Point mutations in a minibinder designed against a Clostridiaceae XRE family regulator

The target is an XRE family transcriptional regulator from Clostridiaceae, possibly a single domain of it.

Target sequence: MEDVKMITKKDVMEELQLLIEKYKFNIDVISRLIGVKKEVILSQDEKKLFENSKDFSKMSNLISMLELSGKDDADFKIGAFLRVLLEYHSISAETIALMSGVSEKEVIDLVENPKLVSLESKYKISKTVMSLRFLLKELEP

Starting binder sequence: MKEEFKELLKVLKKSAKTDAKANKLLKYLLLILELEGVDPDDIEGVIEVFKKHQNMFYIRASSPELQDAILKVMKAFKQ

Backbone model:
Amino acid sequence: MEDVKMITKKDVMEELQLLIEKYKFNIDVISRLIGVKKEVILSQDEKKLFENSKDFSKMSNLISMLELSGKDDADFKIGAFLRVLLEYHSISAETIALMSGVSEKEVIDLVENPKLVSLESKYKISKTVMSLRFLLKELEP
Amino acid sequence: MKEEFKELLKVLKKSAKTDAKANKLLKYLLLILELEGVDPDDIEGVIEVFKKHQNMFYIRASSPELQDAILKVMKAFKQ
Repeated sequence: MEDVKMITKKDVMEELQLLIEKYKFNIDVISRLIGVKKEVILSQDEKKLFENSKDFSKMSNLISMLELSGKDDADFKIGAFLRVLLEYHSISAETIALMSGVSEKEVIDLVENPKLVSLESKYKISKTVMSLRFLLKELEP
Repeated sequence: MKEEFKELLKVLKKSAKTDAKANKLLKYLLLILELEGVDPDDIEGVIEVFKKHQNMFYIRASSPELQDAILKVMKAFKQ
């Protein structure tokens, strides 16, 4: 249990450093998003970071989401967001297809077998997914 | 609901043995339980913690199998 907790906190620190150093993420933006002063972030002091966080789960989620933006497979990630629209928000594949100017089969294929979907169709579907995800953030659990 | 969540835990624990991302996700769950003072054996308490953080768990799912299991739980929370 203790080893598990320390490893997880270390992973958060490593992800945070990747955002700053590899992805050149503006530290003032990170500070605002996670609610921690930039001097604490720059100190790389694990104890200070978690002592200055009011909500570890919120901080961890934000750092994770930012880090994943640069790492995850595009097809898998877009498919994951598409599934939330289809399965959680019950926006039909037909609706998404019509909004995207593609066939319903292409929407279904993007979830189930994205290699069958052209880059043009992925782009069109992704625009719809991004738009709907942005609007639906106000309805998120 | 308990049944969907128990299946999710089974899938997560199995995946964590062979997939580093799934292992990290399980470790995050255990850490959040500790920070919120929830006994890991209190299934009702664990479910409430998961419900509070469900988007974090979904976005970090490392496989379609985990996505399926998490979405089933999320849909059950809506009912």

All structures and binding effects here are computed rather than measured, and the predictions may be mistaken.

The first mutant, p.Tyr28Thr/p.Asp68Glu, is predicted to be neutral. In the binder's helix 2, Tyr28 rests against target Thr8, whereas the smaller threonine only grazes target Asn61. In helix 4, glutamate preserves the salt bridge from binder position 68 to target Arg83, suggesting that either acid can serve. The starting design remains the incumbent.

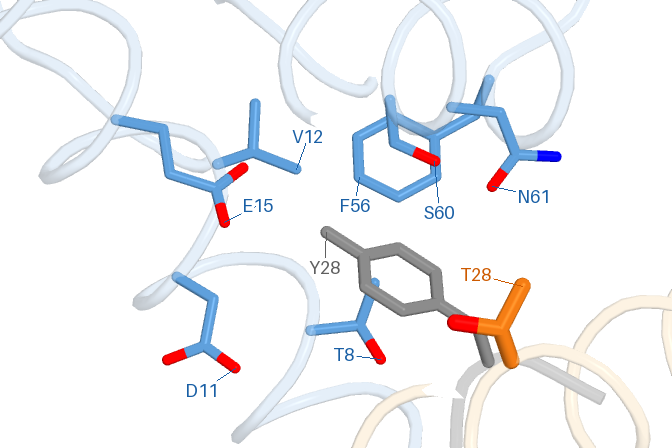
p.Tyr28Thr near target Thr8, Glu15 and Asn61, with the old side chain in gray, the new one in orange and target residues in blue. Dashes in these pictures mark polar contacts in a single prediction; the description keeps to bonds found in a majority of the models.

Predicted affinity falls with p.Leu31Met/p.Leu71Glu. Binder Leu31, in helix 2, lies against target Lys5, Thr8 and Phe56, and Leu71, in helix 4, against target Arg83. The mutant cannot be placed reliably, so its contacts are unknown. Methionine's flexibility or glutamate's charge could each unsettle a nonpolar contact.

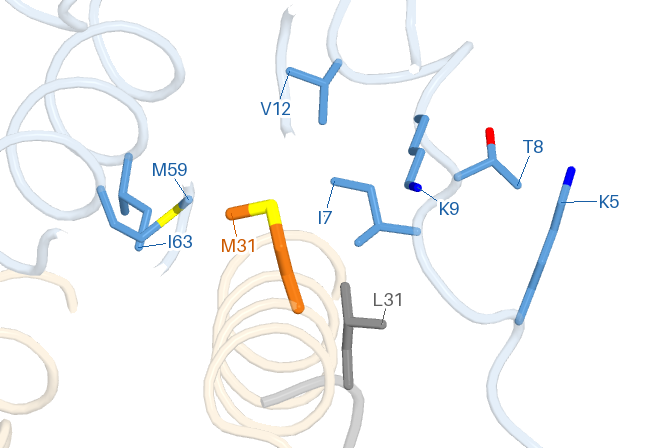
p.Leu31Met among target Lys5, Thr8 and Val12.

For p.Leu31Gln/p.Asn55Trp, predicted affinity is essentially unchanged. Binder Gln31 still meets target Phe56 and exchanges Lys5 and Thr8 for Met6. In helix 3, binder Asn55 hardly reaches the target, while tryptophan covers target Val84 and Tyr88 and hydrogen bonds to Glu140. That added surface may offset a cost at position 31, or both mutations may matter little.

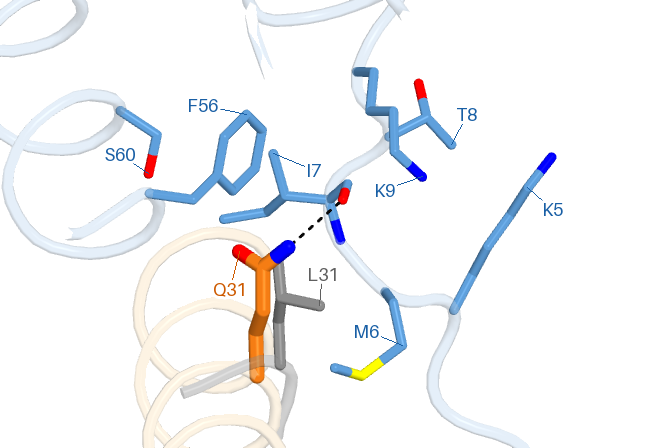
p.Leu31Gln beside target Met6, Thr8 and Phe56.

The mutant p.Leu31Glu/p.Lys78Asn is predicted to be deleterious, and its binding mode is uncertain. Glutamate brings a charge to the binder site facing target Phe56. Binder Lys78, in helix 4, lies along target Tyr88 and hydrogen bonds to its backbone, and asparagine may be too short to do both.

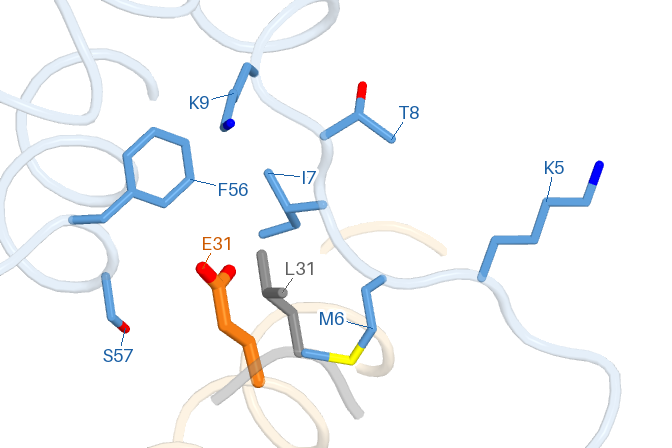
p.Leu31Glu near target Lys5, Thr8 and Phe56.

With p.Ser62Asn/p.Asp68Ser/p.Leu71Asp, predicted affinity falls. Binder Ser62, in a loop, only brushes target Phe76, but the other mutations remove the charge and the nonpolar side chain that engage target Arg83. No dependable complex emerges, so moving the acid from binder position 68 to 71 appears not to preserve the arrangement.

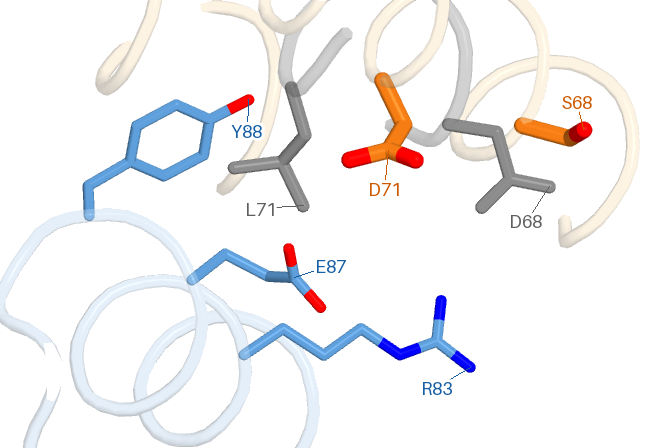
p.Leu71Asp and p.Asp68Ser with target Arg83, Glu87 and Tyr88.

The pair p.Leu35Met/p.Gln67Leu is predicted to be neutral. In binder helix 2, Met35 trades leucine's contact with target Phe56 for Phe50, Ser53 and Met59. In helix 4, Leu67 keeps glutamine's contacts with target Phe76 and Ala80 and leans on Arg83 instead of hydrogen bonding to it. That bond therefore seems dispensable in this combination.

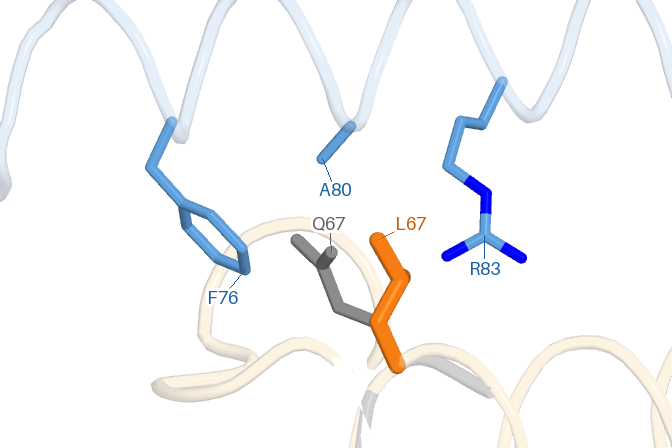
p.Gln67Leu beside target Phe76, Ala80 and Arg83.

Predicted affinity falls sharply with p.Tyr28Leu/p.Asn55Pro/p.Met74Val, and no reliable placement is found. The binder loses the ring against target Thr8 and the helix 4 methionine against target Tyr88. Proline, which lacks a backbone NH, may also distort helix 3, though the neighboring mutations prevent assigning the loss to it.

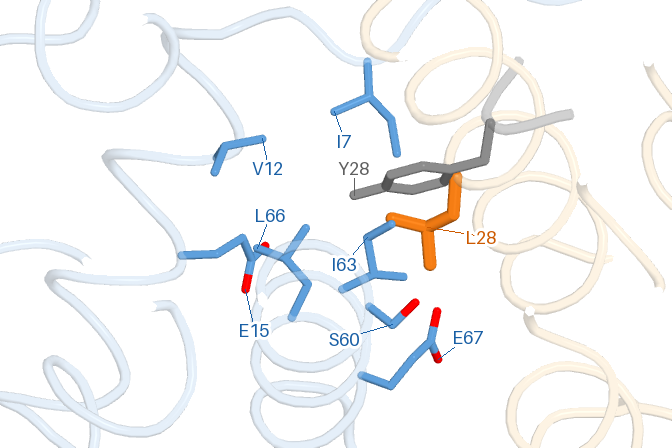
p.Tyr28Leu near target Ile7, Val12 and Ile63.

A deleterious effect is predicted for p.Ile32Met/p.Lys78Glu, whose position on the target is unresolved. Binder Ile32, in helix 2, scarcely meets target Ser57. Glutamate at binder position 78 cannot donate lysine's hydrogen bond to the backbone of target Tyr88, a plausible source of the loss.

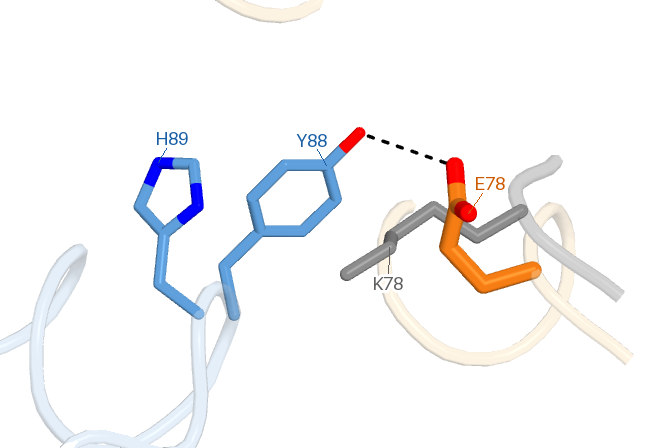
p.Lys78Glu beside target Tyr88 and His89.

The double substitution p.Leu31Trp/p.Lys78Trp lowers predicted affinity. Bulky, rigid rings replace the binder side chains facing target Phe56 and Tyr88. They may fit poorly despite their aromatic partners, but the modelled complex is too uncertain to show this.

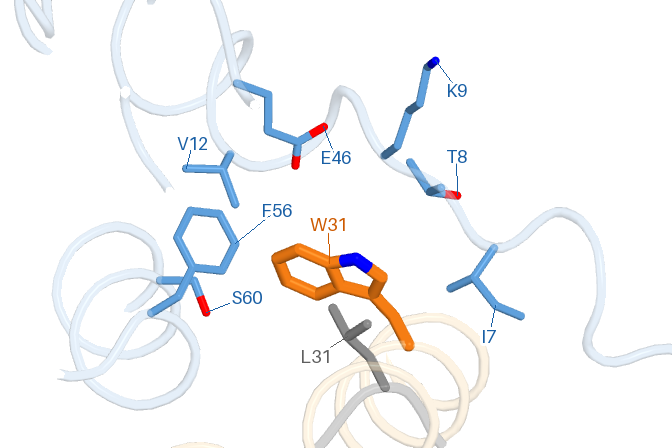
p.Leu31Trp among target Thr8, Lys9 and Phe56.

The mutant p.Leu31Pro/p.Ser63Gly is predicted to be deleterious and has no well-defined binding mode. Proline removes the binder leucine facing target Phe56 and probably strains helix 2. Glycine may loosen the binder loop, where Ser63 sits at the fringe of target Phe76.

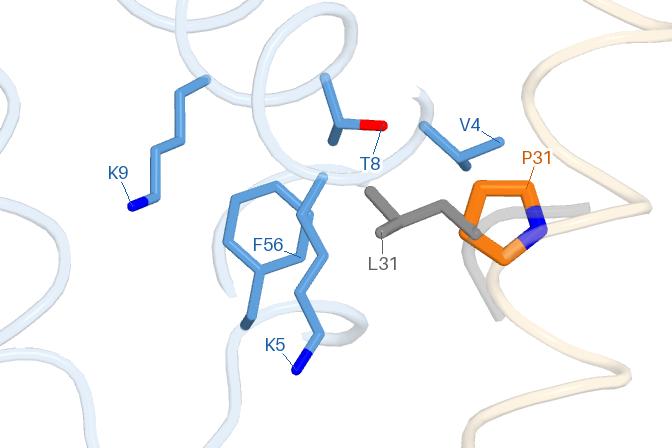
p.Leu31Pro near target Lys5, Thr8 and Phe56.

Predicted affinity holds steady with p.Met56Pro/p.Ile59Val, both in binder helix 3. Pro56 gives up methionine's contact with target Asn61 and finds no lasting partner. Val59 no longer rests on target Lys77, but keeps its backbone hydrogen bond to that residue and its contact with target Phe81. The lost contacts seem minor, and the starting design is still the incumbent.

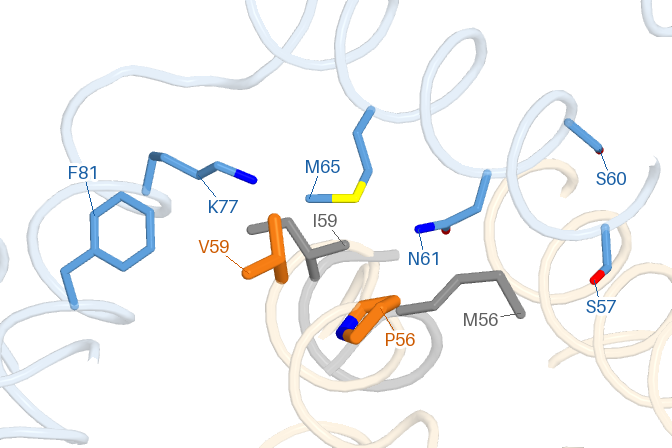
p.Ile59Val and p.Met56Pro with target Asn61, Lys77 and Phe81.

The pair p.Lys27Arg/p.Met74Leu is predicted to be beneficial. Binder Lys27, in helix 2, touches only target Val4. Arginine keeps that contact, hydrogen bonds to target Thr8 and forms a salt bridge with Asp11, as suits its long reach and broad charged tip. Binder Leu74, like methionine, lies on target Tyr88. The binder also shifts, bringing its Arg60 into a salt bridge with target Glu67. The new polar contacts probably help, although neither mutation is tested alone. This mutant becomes the incumbent.

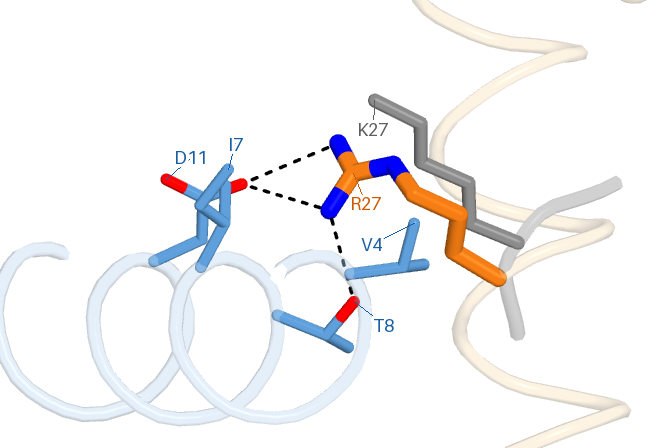
p.Lys27Arg with target Val4, Thr8 and Asp11.

Predicted affinity rises with p.Lys52Leu/p.His53Tyr, in binder helix 3. Position 52 stays at the edge of target Ser57. His53 contacts and hydrogen bonds to target Ser60, whereas tyrosine forgoes the bond and spreads across Phe56, Ser57 and Ser60. The larger ring may cover this partly aromatic surface better, though the binder also repositions. Both mutations are carried into the new incumbent.

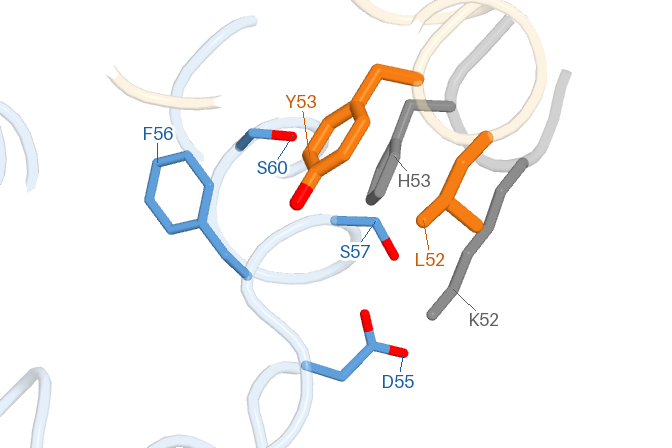
p.His53Tyr and p.Lys52Leu with target Phe56, Ser57 and Ser60.

For p.Lys13Arg/p.Leu31Ala, a strongly deleterious effect is predicted. In the incumbent, binder Lys13 in helix 1 touches target Met1, and Leu31 sits against target Met6, Ile7 and Phe56. The mutant lacks a trustworthy placement. Arginine conserves the charge, so the nonpolar bulk lost with alanine is the likelier cause.

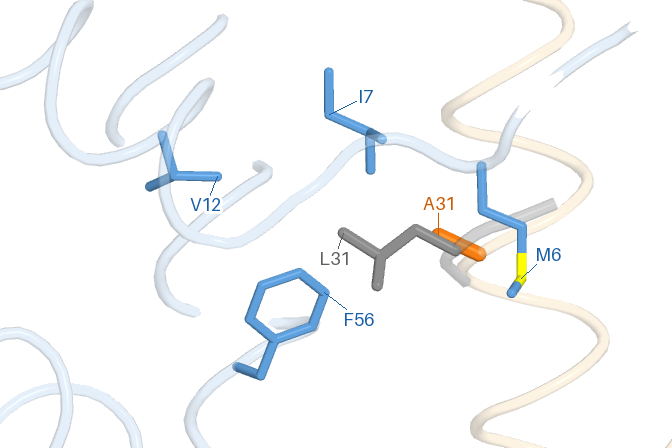
p.Leu31Ala among target Met6, Ile7 and Phe56.

The mutant p.Leu74Phe/p.Lys75Glu is predicted to be neutral and is not retained. Binder Phe74 keeps the contact with target Tyr88 and adds Pro141. Position 75 lies only loosely near target Glu87 and Tyr88 with either side chain, which may explain why reversing its charge is tolerated.

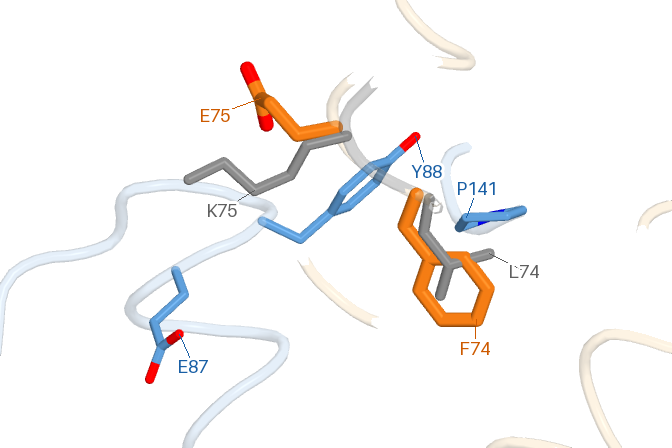
p.Leu74Phe and p.Lys75Glu near target Glu87, Tyr88 and Pro141.

Predicted affinity falls steeply with p.Arg27Leu/p.Tyr28Phe. Binder Leu27 keeps only target Val4, losing the Asp11 salt bridge and the hydrogen bonds to the Lys5 and Ile7 backbone. Binder Tyr28 now hydrogen bonds to target Glu15, which phenylalanine cannot do, and the ring moves from target Ile7 and Val12 to Ser57 and Asn61 as the binder shifts. Together, these polar groups appear to hold helix 2 in place.

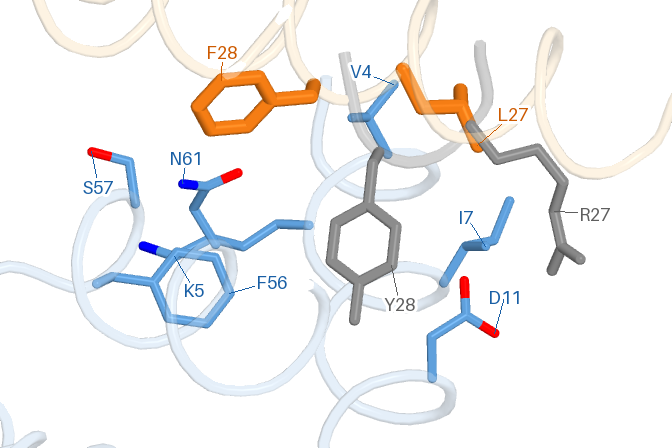
p.Arg27Leu and p.Tyr28Phe with target Val4, Asp11, Ser57 and Asn61.

A beneficial effect is predicted for p.Ile32Ala/p.Glu34Asp/p.Tyr58Phe. In binder helix 2, Ala32 maintains isoleucine's contact with target Phe56, and Asp34 exchanges glutamate's contact with target Met6 for a salt bridge to Lys5. In helix 3, Phe58 loses tyrosine's hydrogen bond to the backbone of target Ala80 but adds Phe81 to its contacts with Ala80 and Val84. This nonpolar patch may suit a ring without a hydroxyl, although the contributions cannot be separated. The mutant becomes the incumbent.

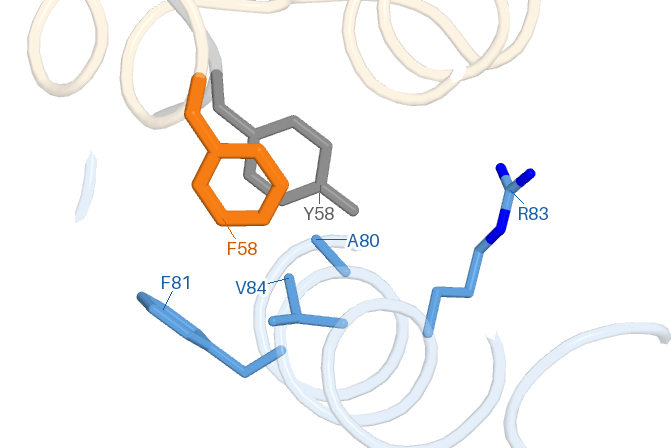
p.Tyr58Phe against target Ala80, Phe81 and Val84.

The pair p.Met56His/p.Asp68Tyr is predicted to be strongly deleterious. Binder Met56 rests on target Ser60, while histidine adds hydrogen bonds to Ser60 and Asn61 and reaches Ile63 and Ser64. Binder Tyr68 lies against target Arg83 and Glu87 but cannot form aspartate's salt bridge. Losing that bridge, along with helix 2 contacts to target Thr8, may outweigh the additions.

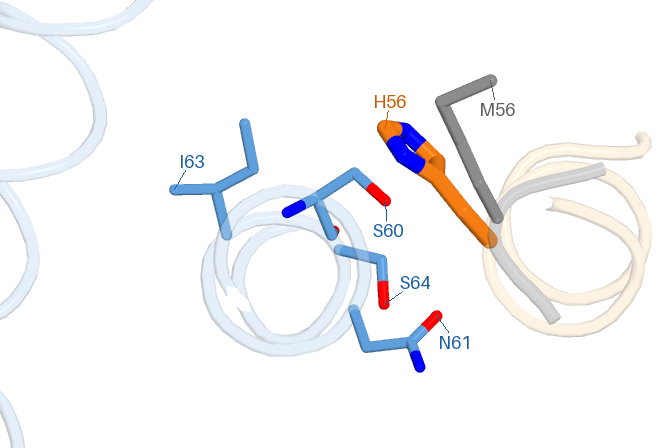
p.Met56His beside target Ser60, Asn61, Ile63 and Ser64.

With p.Tyr28Leu/p.Met56Tyr, predicted affinity falls markedly. Binder Tyr28 spans target Thr8, Asp11, Val12, Glu15 and Ile63 and hydrogen bonds to Glu15, whereas leucine meets only Ile7 and Leu66. Binder Tyr56 stays on target Ser60. The binder shifts, and its Lys21 loses a salt bridge to target Glu67. Removing the Tyr28 ring and hydroxyl is a likely cause, though bulk at position 56 may contribute.

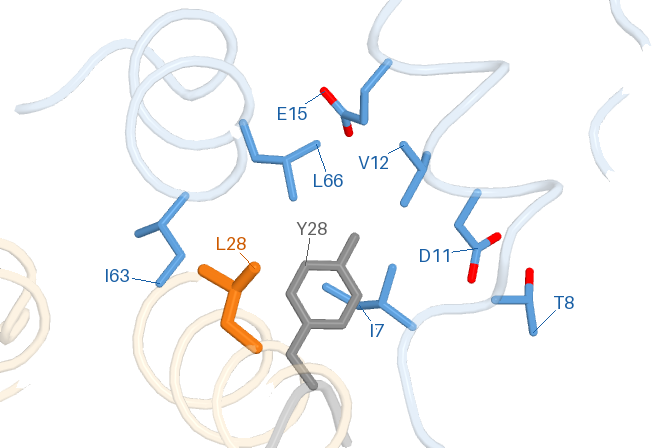
p.Tyr28Leu among target Ile7, Thr8, Glu15 and Leu66.

The best design is thus the incumbent carrying p.Lys27Arg/p.Ile32Ala/p.Glu34Asp/p.Lys52Leu/p.His53Tyr/p.Tyr58Phe/p.Met74Leu. Its predicted affinity is far above that of the starting design, and its interface is modelled with confidence.

Final binder sequence: MKEEFKELLKVLKKSAKTDAKANKLLRYLLLALDLEGVDPDDIEGVIEVFKLYQNMFFIRASSPELQDAILKVLKAFKQ

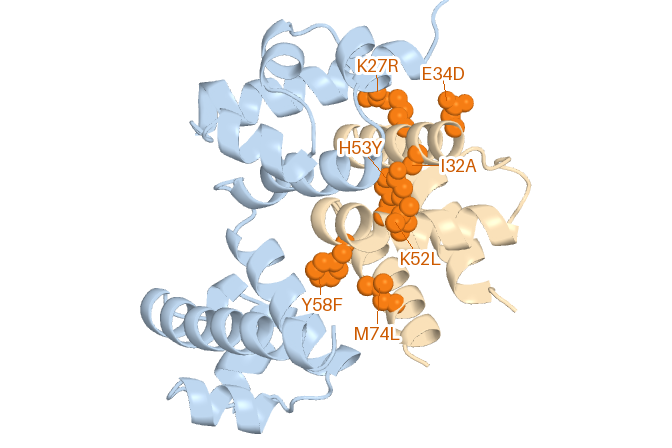
The final complex, with the target in pale blue, the binder in pale orange and side chains that differ from the start as orange spheres.

Against this target, the predictions favor a binder that combines nonpolar cover with complementary charges across helices 2, 3 and 4. In helix 2, they favor Arg27 for target Thr8 and Asp11, Tyr28 for target Val12, Glu15 and Ile63, and an acid at position 34 for target Lys5. Target Phe56 is covered by binder Leu31, Ala32, Leu35 and Tyr53. Helix 3 supplies Phe58 for target Ala80, Phe81 and Val84, and Arg60 for target Glu15 and Glu67. In helix 4, the preference is for an acid at 68 and leucine at 71 against target Arg83, and lysine at 78 against target Tyr88 and Glu140.

Because every mutant combines mutations, the cautions are inferences. The predictions discourage replacing binder Lys78, stripping the charge from positions 27 or 68, and placing an acid at 71 or a ring at 56. Leu31 is best kept, with only glutamine appearing in a neutral mutant. Tyr28 is also best kept, since threonine is tolerated only in the starting design, before the ring makes its wider contacts. Additional contacts alone do not ensure a rise in predicted affinity.